# Fitting a minibinder to the strands of a bacterial oxygenase

The surface this binder covers is a spread of β-strands bearing aliphatic and aromatic side chains, with a few basic and polar residues among the strands and adjoining loops. It belongs to a 2-oxoglutarate-Fe(II)-dependent oxygenase superfamily protein from Pseudomonadota. The 64-residue minibinder meets it with five strands of its own.

Target sequence: MLLATAAWPLAFDMYLLRFSVGDEIPPHQDQVNNGEHHRVNIILKHAKEGGLFICHDAIYDSSRIKYFRPDQSVHQVTKIIQGSRYVFSIGWNRKA

Starting binder: MEKFEVRGITILVLDLSEDSVALIVYNPDGDAVFVYFDGDDPVKFSPSISAEAARAELERLLRR

All structures and binding outcomes here come from computational prediction, and none has been measured. Each round makes swaps in the parent sequence, the best binder so far. Target residues are labelled as such; all others are the binder's.

## 1. I9→Y and D19→V

With I9→Y and D19→V, the design is predicted to bind far more weakly. In the parent sequence, I9 on strand 2 rests against target W8, F12 and I90, while loop residue D19 makes a backbone hydrogen bond to target K45. The variant cannot be placed reliably, so crowding by tyrosine is only a possible cause.

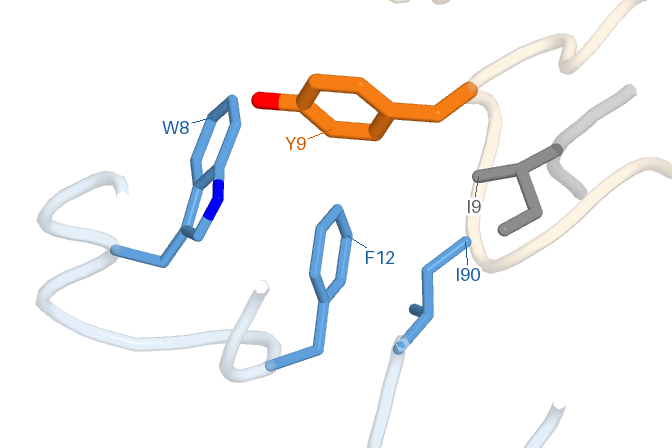
I9→Y beside target W8, F12 and I90, with the old side chain gray, the new one orange and target residues blue. Only one of the repeated predictions is pictured each time, with dashes for its possible hydrogen bonds; the text goes by what most predictions agree on, which may be fewer bonds.

## 2. E2→L and G39→E

Swapping E2→L and G39→E weakens predicted binding. On strand 1, leucine trades a hydrogen bond to target S62 for packing against target R64 and I65. Loop position 39 exchanges its backbone hydrogen bond to target K45 for a salt bridge. The new contacts apparently do not repay the losses.

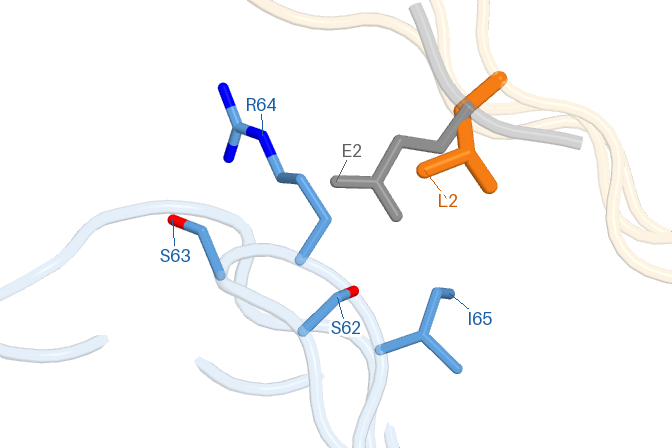
E2→L with target S62, S63, R64 and I65.

## 3. V13→A and P42→A

Predicted binding is about the same after V13→A and P42→A, and the parent sequence stays. Shortening V13 on strand 2 removes most of its contact with target R64 and I65, and position 42 on strand 5 leaves target Y86. New packing elsewhere, including V35 against target F88, may compensate.

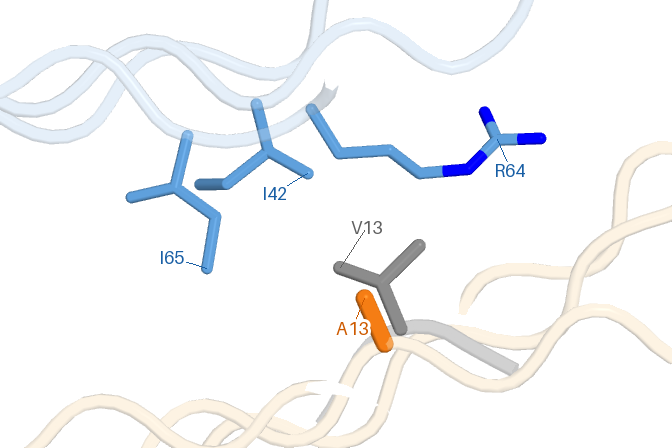
V13→A near target I42, R64 and I65.

## 4. R7→L and G39→W

The variant carrying R7→L and G39→W is predicted to bind more weakly. Loop position 7 keeps target W92 but loses target F12, while W39 leans on target K45 without glycine's hydrogen bond. Both replacements of G39 accompany setbacks, so its loop may need glycine's flexibility, though neither swap is tested alone.

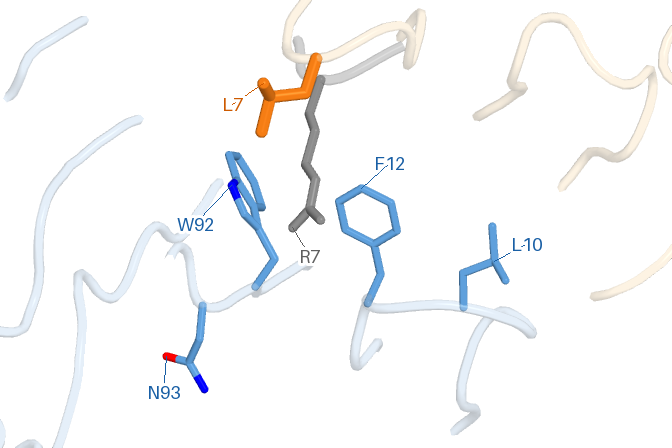
R7→L among target L10, F12, W92 and N93.

## 5. E2→N and V6→T

Far weaker binding is predicted for E2→N with V6→T, both on strand 1. N2 lacks the hydrogen bond to target S62. Where V6 touches target Y67 and W92, threonine keeps only the tryptophan. It resembles valine in size, so its hydroxyl may be what suits these aromatic neighbours poorly.

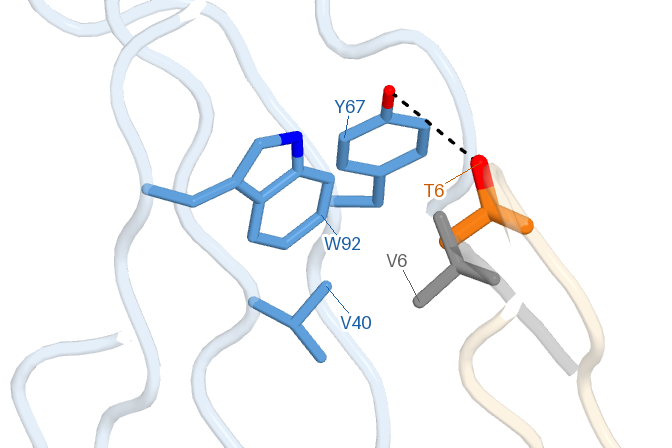
V6→T with target V40, Y67 and W92.

## 6. F4→Y and V21→I

Together, F4→Y and V21→I give a design expected to bind far more weakly. F4 on strand 1 lies against target Y60, I65 and Y67, and V21 on strand 3 against target L44. Either site may lack room for a larger group, but no dependable model of the complex emerges to show which.

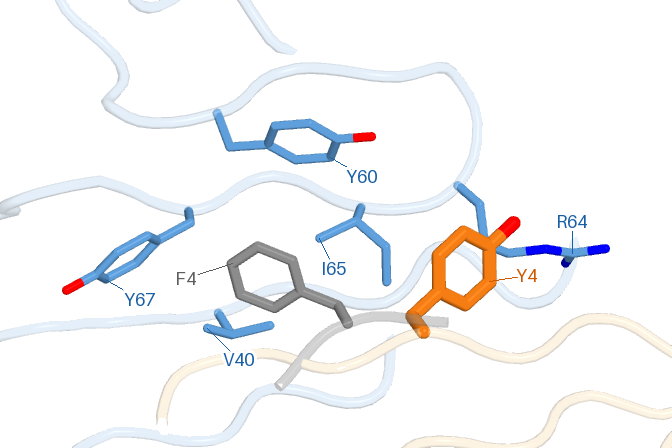
F4→Y amid target V40, Y60, R64, I65 and Y67.

## 7. D31→N and F37→L

The strand 4 swaps D31→N and F37→L tighten predicted binding, and both enter the parent sequence. D31 only grazes target W8, and N31 has no lasting partner. Leucine preserves phenylalanine's contacts with target L44, K45 and Y86, while V43 now reaches target L16 and Y86. The smaller side chain may let the strands settle better, although removing a charge could also help.

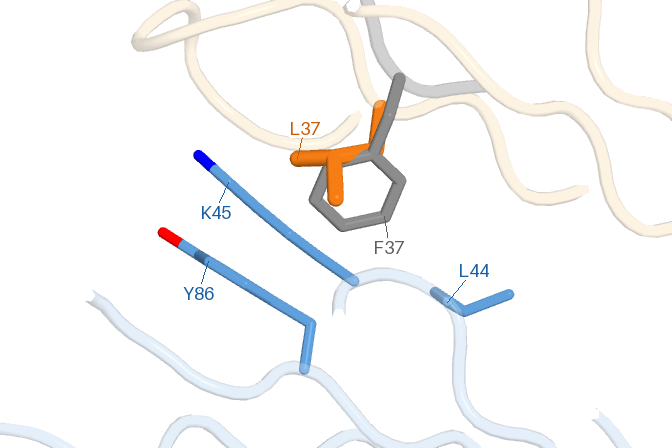
F37→L beside target L44, K45 and Y86.

## 8. R7→A and D15→P

R7→A and D15→P leave predicted binding essentially unchanged and are not kept. Alanine still touches target F12 and W92, while proline on strand 2 gives up the salt bridge to target R64. Neither the long arginine nor that ion pair appears essential, unless the swaps offset each other.

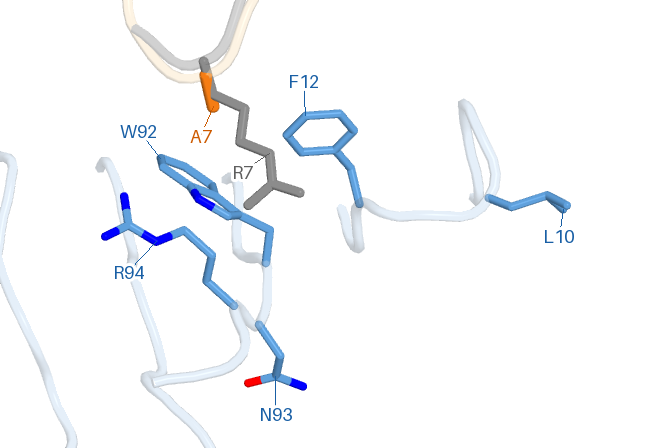
R7→A with target L10, F12, W92, N93 and R94.

## 9. V6→N and F45→H

After V6→N and F45→H, the binder is predicted to bind far more weakly. N6 scarcely reaches target Y67 and W92. On strand 5, F45 lies against target L3 and F88, whereas histidine merely brushes target A4. Both swaps put polar groups at hydrophobic contacts, a likely reason for the decline.

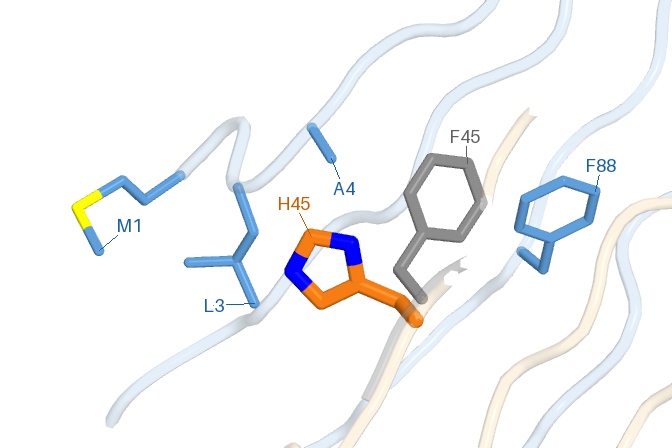
F45→H near target M1, L3, A4 and F88.

## 10. V33→K and L37→W

Modelled binding becomes much weaker with V33→K and L37→W on strand 4. Lysine keeps target M14 but exchanges target F88 for target W8, bringing a charge among nonpolar groups. Tryptophan retains target K45 and Y86 but loses target L44, perhaps because it is too bulky to fit there.

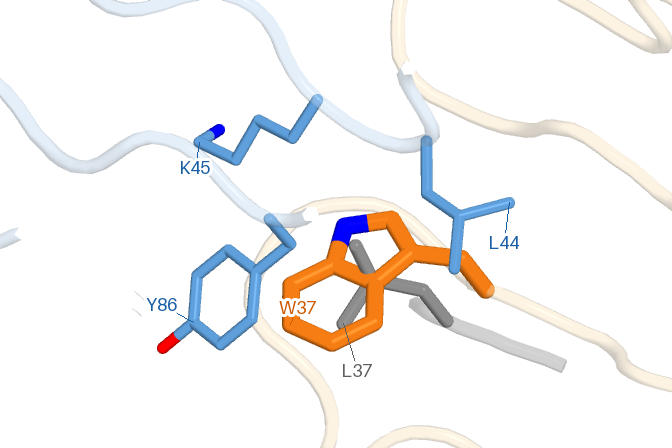
L37→W with target L44, K45 and Y86.

## 11. V33→L and L37→V

The pair V33→L and L37→V makes little difference to predicted binding, so the parent sequence stands. L33 adds target W8 to its contacts with target M14 and F88. V37 releases target Y86 but holds target L44 and K45. Both positions seem to tolerate modest size changes among aliphatic residues.

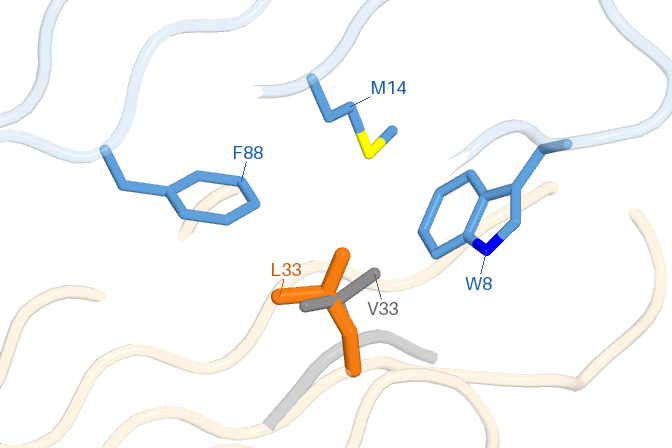
V33→L beside target W8, M14 and F88.

## 12. R7→W and L23→W

A design with R7→W and L23→W is expected to bind far more weakly. W7 keeps target W92 and trades target F12 for target R94. On strand 3, W23 retains target L44 and F88 and also touches target I42. These contacts do not explain the drop, though the large rings may strain the fit.

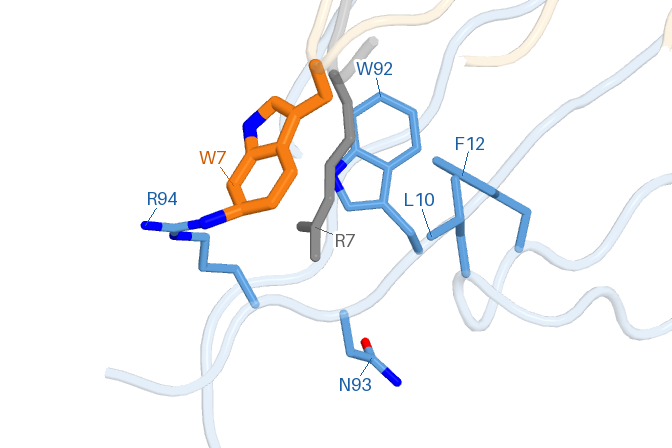
R7→W among target L10, F12, W92, N93 and R94.

## 13. V35→H and F45→I

Combining V35→H with F45→I greatly weakens computed binding. H35 on strand 4 still meets target F88, but probably buries polar atoms in doing so. I45 moves from target L3 and F88 to target L16. As in round 9, losing the aromatic pairing of F45 with target F88 may be costly.

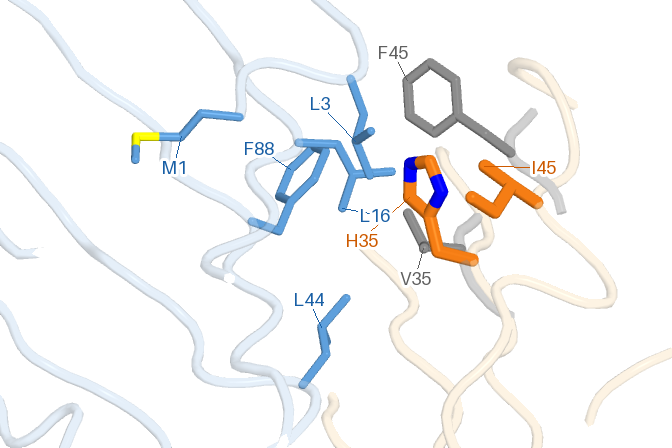
F45→I and V35→H with target M1, L3, L16, L44 and F88.

## 14. F4→L and V35→I

With F4→L and V35→I, the design is predicted to bind more tightly and becomes the parent sequence. L4 keeps target Y60, I65 and Y67 and adds target V40. I35 spans target L44 as well as F88, and E2 gains a hydrogen bond to the backbone of target R64. Both swaps plausibly improve shape matching while staying nonpolar; their shares cannot be separated.

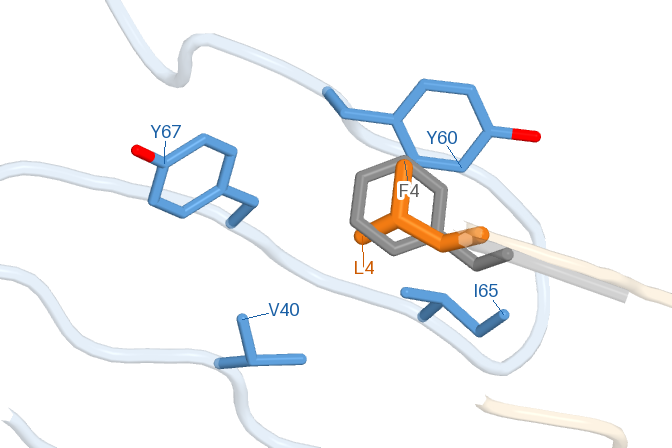
F4→L amid target V40, Y60, I65 and Y67.

## 15. N27→D and P42→V

Tighter binding is predicted for N27→D with P42→V, and both are carried forward. Neither old residue has a persistent target partner. D27 on strand 3 only skims target W8 and L10, but V42 settles against target L16, and nearby D40 gains hydrogen bonds to target Y86. Valine suits a β-strand better than proline and may help position D40, though D27 could also contribute.

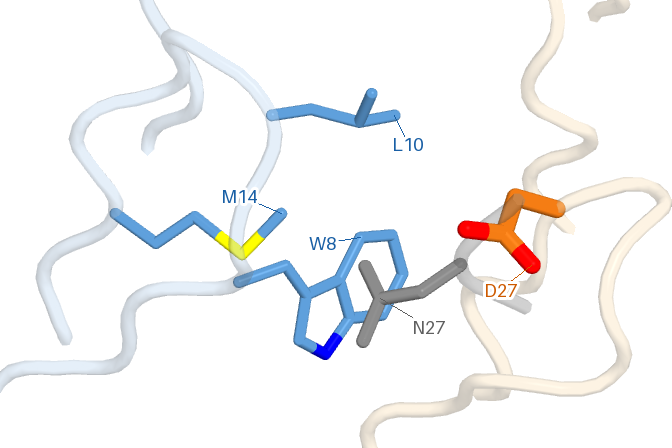
N27→D near target W8, L10 and M14.

## 16. L37→K and P47→E

L37→K and P47→E yield a variant predicted to bind far more weakly. Lysine touches target K45 and Y86 but, like tryptophan earlier, loses target L44; it may also be repelled by the target's lysine. Loop residue P47 rests on target A6, which glutamate hardly reaches, and D40 loses some of its hold on target Y86.

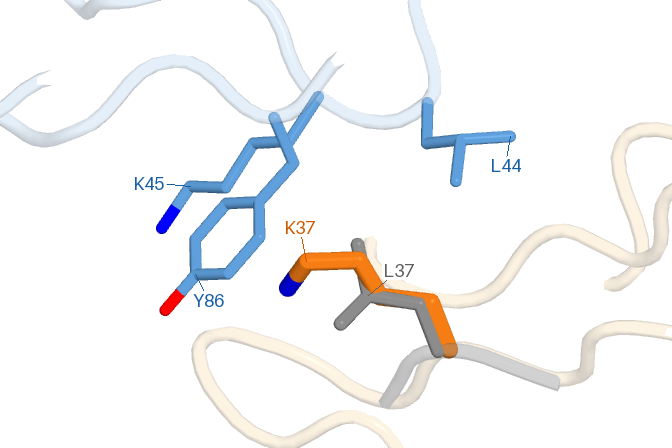
L37→K beside target L44, K45 and Y86.

## What the target asks of a binder

The best design comes from round 15 and is predicted to bind far more tightly than the start. It carries F4→L, N27→D, D31→N, V35→I, F37→L and P42→V.

Final binder: MEKLEVRGITILVLDLSEDSVALIVYDPDGNAVFIYLDGDDVVKFSPSISAEAARAELERLLRR

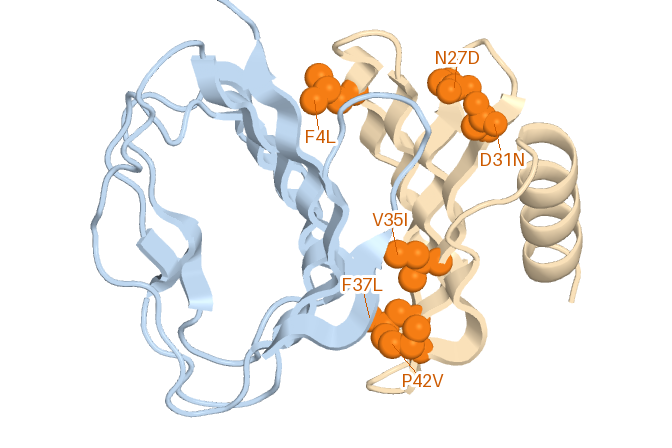
The final complex, with the target pale blue, the binder pale orange and side chains that differ from the start as orange spheres.

The predictions favor a face of medium-sized aliphatic side chains. L4, V6, I9 and I11 cover the region around target V40, I65, I90 and W92. V21, L23, V25, V33, I35 and L37 cover target W8, L44 and F88, and position 37 does best with leucine or valine that reaches target L44. On strand 5, the models favor valine at 42 against target L16 and phenylalanine at 45 against target F88.

Polar contacts complete the modelled interface, with E2 bonding to target S62 and R64, and D40 to target K45 and Y86. Glycine seems worth keeping at 39, while positions 7 and 13 accept alanine.

Because the swaps come in pairs, blame for any one is an inference. Still, the predictions argue against polar or charged groups at 4, 6, 33, 35, 37 and 45, and against bulky rings at 9, 23, 37 and 39.